Tuning a nanobody against an actinomycete cupin domain

The target is an (S)-ureidoglycine aminohydrolase cupin domain-containing protein from Actinomycetes. The site spans several strands, their neighboring loops and a short helical stretch, and it is rich in acidic side chains.

Target sequence: MSELAAGQGVDASDVALQHTAVEDWQRVTGDPTTASAPLGSLGELEIGLWEMSGGTMRDVEADEFFVVLTGAGVIDFDDPGLPPLQIGPGSVVRLADGMHTTWTITDGPLRKLYLT

The binder is a 126-residue nanobody, starting from this sequence: EVQLVESGGGLVQPGGSLRLSCAASGRTISEYSMAWFRQAPGQEREFVAGITRSGGRILYADSVRGRFTNSRDNSKNTLYLQMNSLRAEDTAVYYCAAGGGPGIRQLKSLRLYYYWGQGTLVTVSS

Predicted complex (target, then binder):
Amino acid sequence: MSELAAGQGVDASDVALQHTAVEDWQRVTGDPTTASAPLGSLGELEIGLWEMSGGTMRDVEADEFFVVLTGAGVIDFDDPGLPPLQIGPGSVVRLADGMHTTWTITDGPLRKLYLT
Amino acid sequence: EVQLVESGGGLVQPGGSLRLSCAASGRTISEYSMAWFRQAPGQEREFVAGITRSGGRILYADSVRGRFTNSRDNSKNTLYLQMNSLRAEDTAVYYCAAGGGPGIRQLKSLRLYYYWGQGTLVTVSS
Repeated sequence: MSELAAGQGVDASDVALQHTAVEDWQRVTGDPTTASAPLGSLGELEIGLWEMSGGTMRDVEADEFFVVLTGAGVIDFDDPGLPPLQIGPGSVVRLADGMHTTWTITDGPLRKLYLT
Repeated sequence: EVQLVESGGGLVQPGGSLRLSCAASGRTISEYSMAWFRQAPGQEREFVAGITRSGGRILYADSVRGRFTNSRDNSKNTLYLQMNSLRAEDTAVYYCAAGGGPGIRQLKSLRLYYYWGQGTLVTVSS
């Protein structure tokens, strides 16, 4: 998919994404898959889409904001000071570089728009 | 899962050139952001050059910009670093890494790379 030029738009739910299996170290339960594609850049920020199918995966996060577009689930954090975070459409979340997380997608696939 | 093997290091005079290769086996390297890092004795590992998985955007460290060229050949599943105008300060073990976040700013973040090669030594001797 081409990145959006000035004046162009897309319905984020209509963008086709190609899923691949998560890395072996990422798999916790099920056979989750992920997909991503950029939509464009604003300065050094990349804006794009990420999607996860149902299941549970581990991840190491980039410095980002995201908003959930569709789907629902929970983010657990390895940091014991951070309680689990319930997410669904409209959730806006801040993640910091190097955070270790576990994503459980209960109403999948979950699609998010990210800025990183 | 991916294995990365660097090659092409060696001893070279200042002003010379070397081409490093990072051959990958397992998954296709187009699925990852890829980068070169280097580590000189007594120093921390530092970013040299990276390429995003999406769109193939390339970032260089300021110290190598204009001298080094990073490229990817998906058909050979190989990342290359062409190093020209080499200086004594470029002496280091060079590491290939795969993983990373999707954005160009994330290419510098060591923590986001989950597959690493064993490194190849480059010595620039005056």

Residues are numbered sequentially along each chain, with no antibody scheme. Nothing here is tested at the bench: structures and effects on binding all come from computation. Each mutant is built on the running best and compared with it, and every mutation is in the binder.

Q: What does p.Pro102His do in CDR3?

A: It is predicted to boost binding. Histidine rests against target Tyr114 as proline does, and binder Arg105 gains a salt bridge to target Asp63. Replacing a rigid proline may let the loop settle differently. His102 joins the running best.

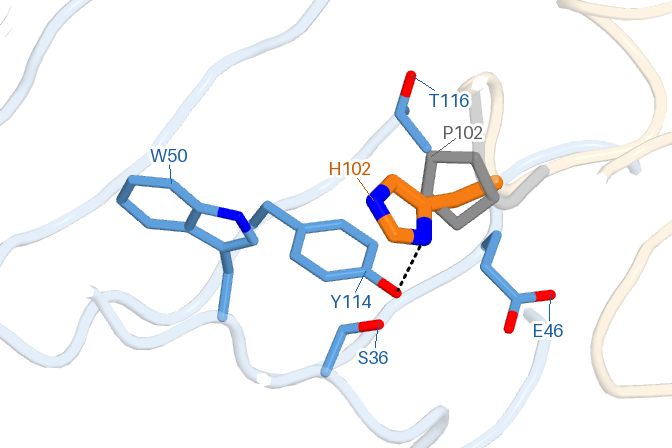
The p.Pro102His mutation near target Ser36 and Tyr114, with the old side chain in gray, the new one in orange and target residues in blue. These views use one predicted model apiece and draw its polar contacts as dashes; some don't hold up in repeat predictions, and the text doesn't count them.

Q: How does p.Arg27Thr + p.Arg57Tyr fare?

A: Predicted affinity decreases sharply, and the mutant cannot be placed reliably on the target. In the running best, CDR1's Arg27 forms a salt bridge with target Glu23 and a hydrogen bond to the backbone of target Ala21, while CDR2's Arg57 bonds to target Ser41. Losing two positive charges beside an acidic surface is a plausible cause, though their shares cannot be separated.

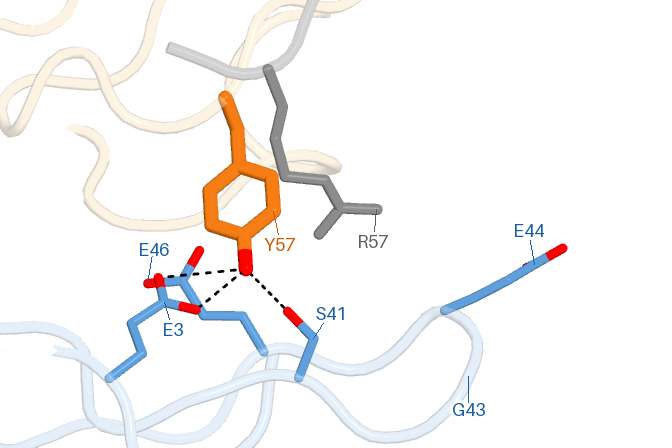
The p.Arg57Tyr mutation beside target Ser41, Glu44 and Glu46.

Q: What happens with p.Ser54Tyr in CDR2?

A: The modelled interaction gets weaker. Serine simply touches target Pro38, whereas tyrosine also leans on target Ser36 and hydrogen bonds to it. However, binder Arg57 loses its bond to target Ser41, and binder Arg105 its salt bridge to target Asp63. The larger ring seems to buy local contact at the expense of the wider fit.

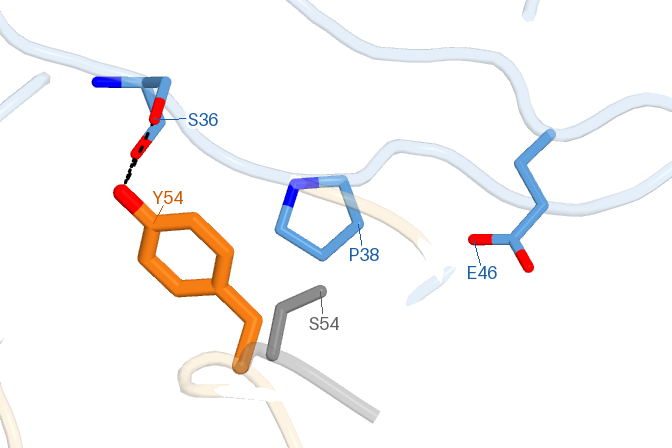
The p.Ser54Tyr mutation with target Ser36, Pro38 and Glu46.

Q: What about p.Tyr32Trp + p.Tyr114Trp, in CDR1 and CDR3?

A: Predicted binding is reduced. Binder Trp32 keeps the tyrosine's hydrogen bond to target Glu23 but stops packing against it. Binder Trp114 still lies against target Glu23 and Trp25 and now reaches Gln26. Elsewhere, binder Arg57 lets go of target Ser41, and binder Glu1 moves away from the like charge of target Asp24. The bulkier rings may shift how the nanobody sits.

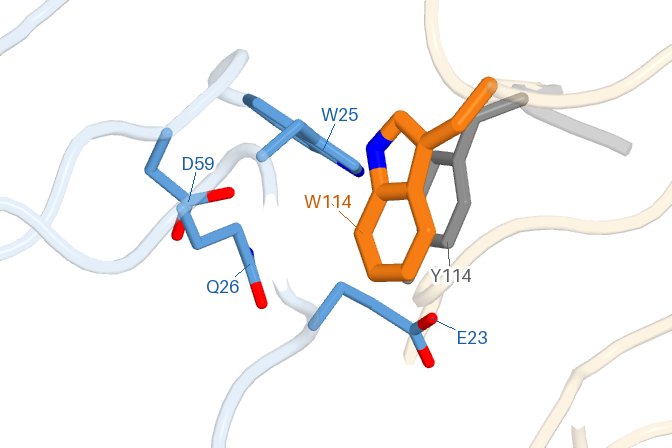
The binder's p.Tyr114Trp mutation near target Glu23, Trp25 and Gln26.

Q: What is the effect of p.Arg57Leu + p.Tyr115Trp?

A: The pair is computed to be strongly unfavorable, with no dependable binding arrangement. Leucine cannot supply Arg57's hydrogen bond to target Ser41. Tryptophan lacks the hydroxyl of CDR3's Tyr115, a residue that both bonds to and presses against target Glu23. Either change could be responsible.

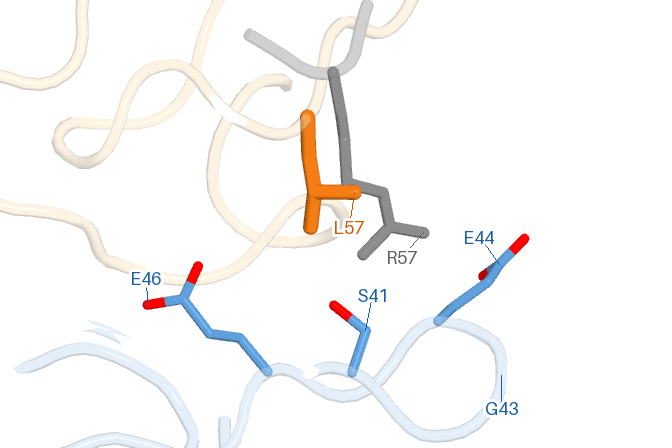
The p.Arg57Leu mutation near target Ser41, Gly43, Glu44 and Glu46.

Q: And p.Arg57Gly + p.Tyr115Gln?

A: Predicted binding is greatly reduced, and the complex again has no trustworthy geometry. Glycine removes the side chain that reaches target Ser41, and glutamine gives up the ring that lies on target Glu23. Every mutant lacking Arg57 has lost a reliable placement, which suggests that it matters, but each also carries a second mutation.

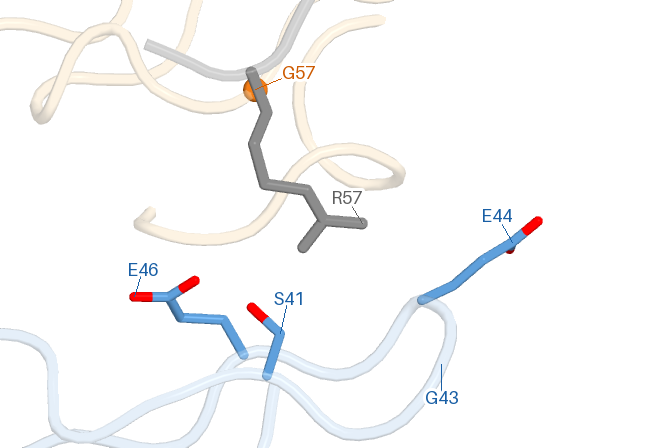
The p.Arg57Gly mutation, overlaid on the earlier design's pose, near target Ser41, Glu44 and Glu46.

Q: What does p.Leu112Ser do in CDR3?

A: Predicted binding is essentially unchanged. Leucine sits against target Val60 and Ala62, while serine makes no lasting contact. That hydrophobic patch apparently contributes little in this version of the binder. The running best keeps its leucine.

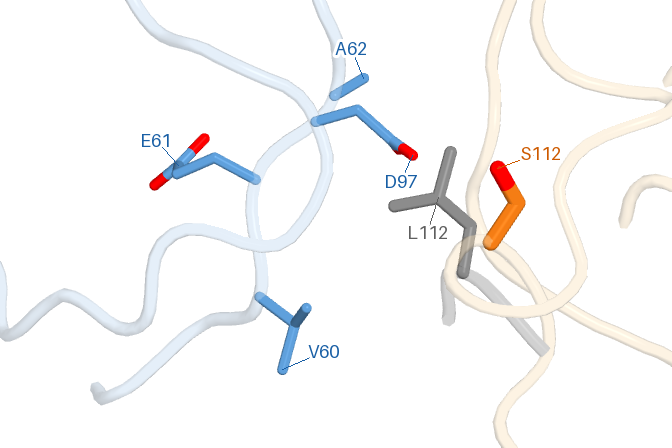
The p.Leu112Ser mutation facing target Val60, Ala62 and Asp97.

Q: How does p.Gly55Leu + p.Gly101Phe fare?

A: Predicted affinity increases. Neither glycine has a consistent target contact, but Leu55 in CDR2 nestles against target Glu3, Pro38 and Glu46, while Phe101 in CDR3 only grazes target Ala62. Binder Arg57 trades target Ser41 for the backbone of Glu44, binder Arg111 meets target Asp97, and the hydrogen bonds from binder Gln106 to target Thr116 and from binder Ser109 to target Asp97 disappear. Burying more surface may explain the gain, though neither mutation is tested alone. Both are carried forward.

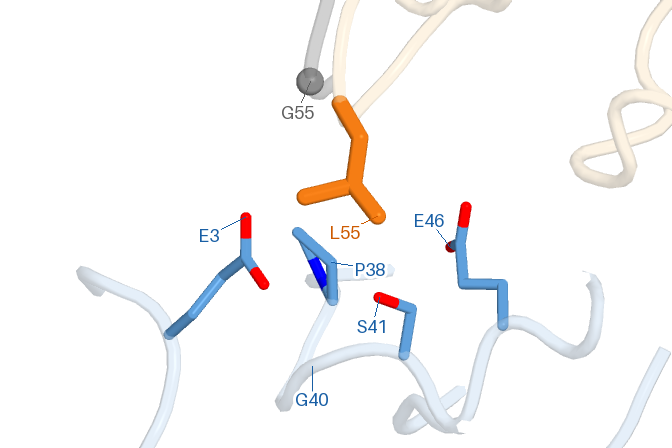
The p.Gly55Leu mutation among target Glu3, Pro38 and Glu46.

Q: What comes of p.Gln106Gly in CDR3?

A: The modelled interaction gets stronger. Glutamine's contact with target Ala62 goes, and glycine offers nothing in its place, but the surrounding loop gains hydrogen bonds: binder His102 to target Ser36, the binder Gly103 backbone to target Glu46, and binder Ser109 to target Asp97. Binder Arg57 releases the target Glu44 backbone, and binder Arg111 leaves target Asp97. Glycine's small size and flexibility may help CDR3 seat itself. This mutant becomes the running best.

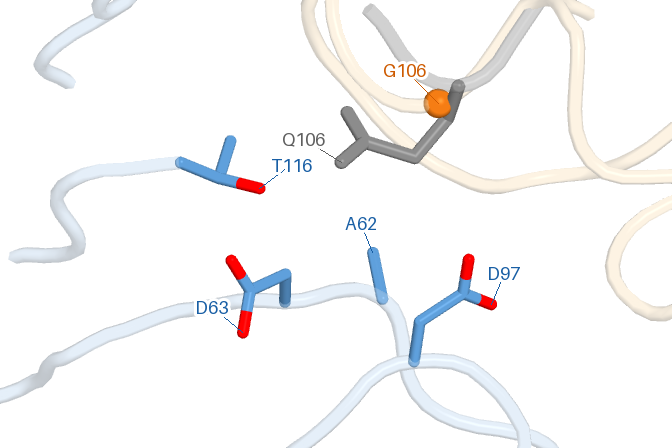
The p.Gln106Gly mutation near target Ala62, Asp63, Asp97 and Thr116.

Q: What happens with p.Arg105Lys + p.Leu112Arg, both in CDR3?

A: This combination is predicted to diminish binding severely. Lys105 keeps arginine's contact with target Glu44 but loses both Leu45 and the salt bridge to Asp63. Arg112 retains leucine's contacts with target Ala62 and Asp97 and adds a salt bridge to the latter, while binder His102 gains a bond to target Glu46. Lysine may lack the reach and broad charged tip needed at 105, although Arg112 could also be at fault.

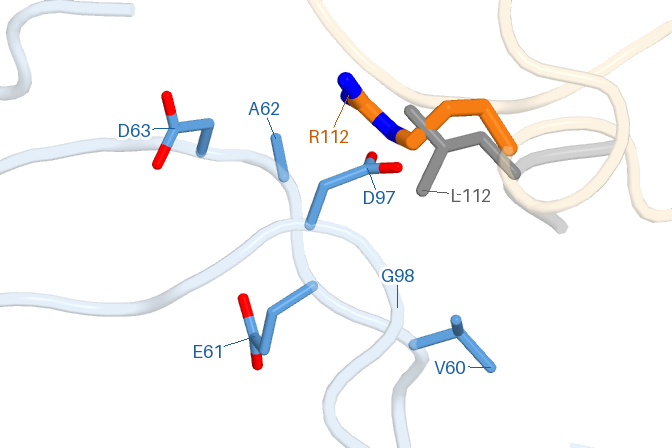
The p.Leu112Arg mutation with target Ala62, Asp63 and Asp97.

Q: What about p.Phe101Pro + p.His102Asn?

A: Predicted affinity decreases steeply. Pro101 loses phenylalanine's faint touch on target Ala62, and Asn102 stays against target Tyr114 without histidine's bond to Ser36. Binder Leu112 picks up target Val60, but binder Leu55 and Gly103 both lose target Glu46, and binder Arg57 loses the target Gly43 backbone. Such scattered losses suggest a reshaped loop, which either mutation might cause.

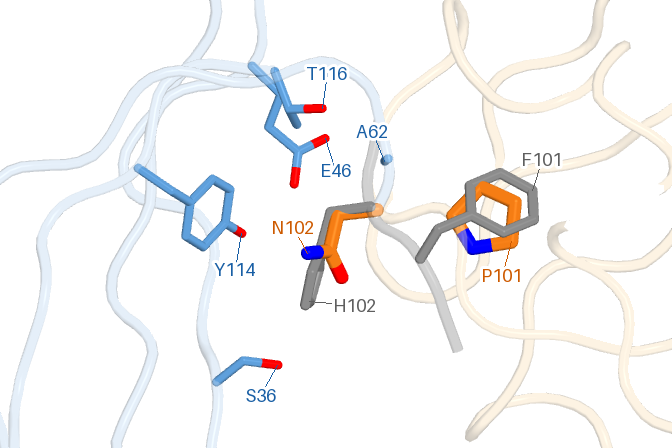
The p.Phe101Pro and p.His102Asn mutations near target Ser36, Glu46, Ala62 and Tyr114.

Q: What is the effect of p.Ser54Leu + p.His102Gln?

A: The pair is computed to be unfavorable. Leu54 adds target Ser36 to serine's contact with Pro38, and Gln102 preserves histidine's bond to target Ser36 and its packing against target Tyr114. The contacts do not explain the drop, though it echoes the earlier result with a larger residue at 54.

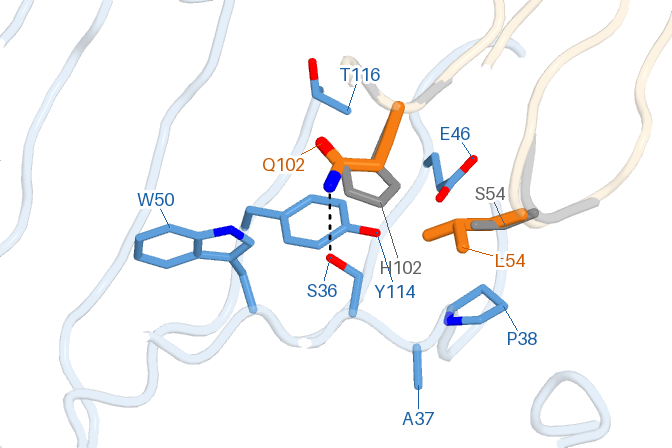
The p.Ser54Leu and p.His102Gln mutations around target Ser36, Pro38 and Tyr114.

Q: What does p.Ser109Tyr do in CDR3?

A: The modelled interaction gets much weaker. Serine's hydrogen bond to target Asp97 gives way to plain packing by the ring. Binder Gly103, Arg105 and Arg111 also lose contact with target Glu46, Glu44 and Gly98, respectively. Tyrosine is probably too bulky here and nudges the loop out of place.

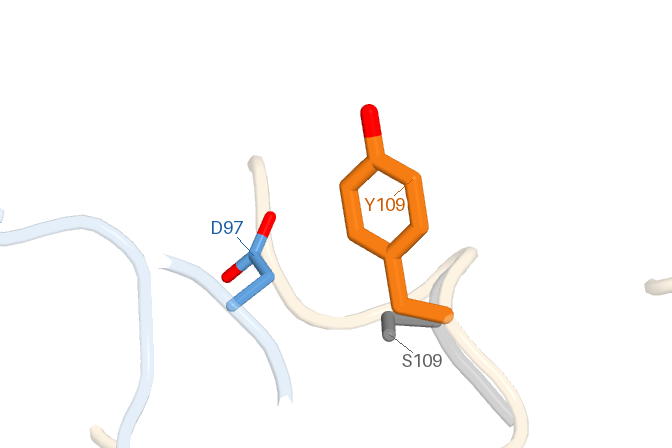
The p.Ser109Tyr mutation next to target Asp97.

Q: How does p.Leu112Val fare?

A: Predicted affinity stays about level. Valine touches target Ala62 and Asp97, just as leucine now does. Binder Tyr115 gains contact with target Trp25, while binder Gly103 loses its backbone bond to target Glu46. The shorter branched side chain seems sufficient, but the running best stays as it is.

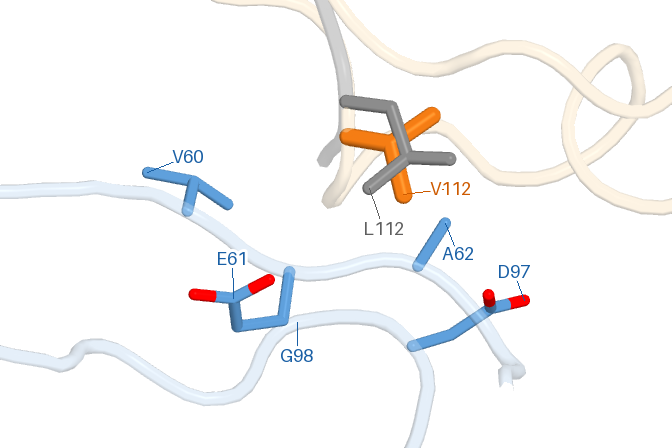
The p.Leu112Val mutation near target Val60, Ala62 and Asp97.

Q: And p.Leu112Ala?

A: Predicted binding is reduced. Alanine does not hold leucine's contacts with target Ala62 and Asp97, and the bond from binder Gly103 to target Glu46 is lost too. Serine's earlier neutral result comes from a binder without Leu55, Phe101 and Gly106, so side-chain size here may matter only once CDR3 has resettled.

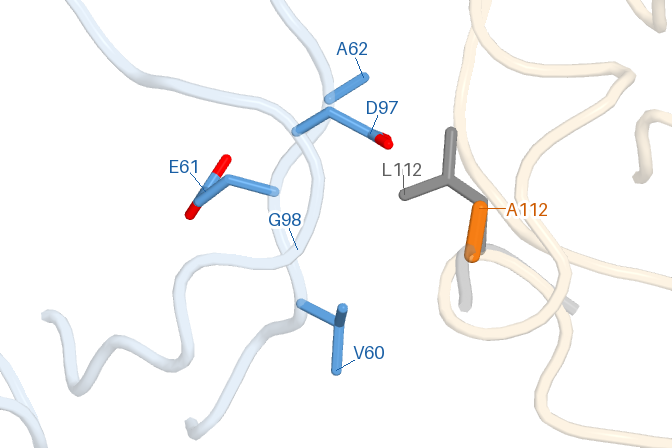
The p.Leu112Ala mutation near target Val60, Ala62 and Asp97.

The best design overall is p.Gly55Leu + p.Gly101Phe + p.Pro102His + p.Gln106Gly. Its predicted binding is greatly improved over the start, and its interface is modelled with confidence.

Final sequence: EVQLVESGGGLVQPGGSLRLSCAASGRTISEYSMAWFRQAPGQEREFVAGITRSLGRILYADSVRGRFTNSRDNSKNTLYLQMNSLRAEDTAVYYCAAGGFHGIRGLKSLRLYYYWGQGTLVTVSS

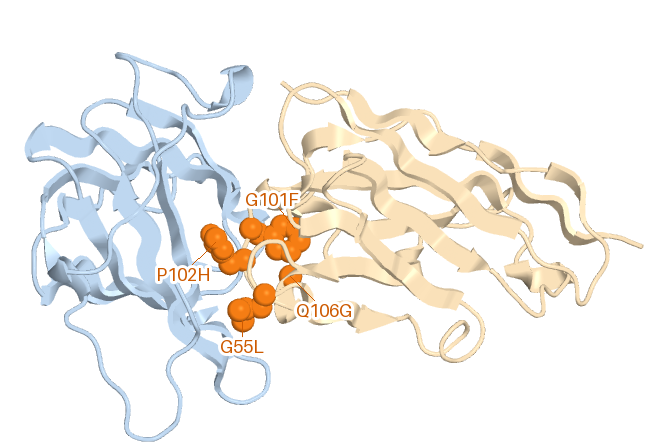
The whole final complex, with the target in pale blue, the binder in pale orange and side chains that differ from the start as orange spheres.

The predictions favor a binder that meets this acidic surface with well-placed arginines and hydrogen bonds. Binder Arg27, Tyr32, Tyr114 and Tyr115 gather around target Glu23, binder Arg57 reaches target Ser41 and the Gly43 backbone, and binder Arg105 pairs with target Asp63. The case for keeping these residues rests on their contacts and on double mutants, so their individual worth is uncertain.

In CDR2, the models prefer a small serine at 54 beside target Pro38, and leucine at 55 when introduced together with Phe101. In CDR3, they favor histidine at 102 against target Ser36 and Tyr114, glycine at 106, a small hydrogen-bonding serine at 109 for target Asp97, and leucine or valine at 112 against target Ala62. They argue against bulky rings at 54 and 109, alanine at 112, and mutants that give up the interface arginines. A new local contact is a poor guide on its own, since predicted gains here often go with how the rest of the loop sits.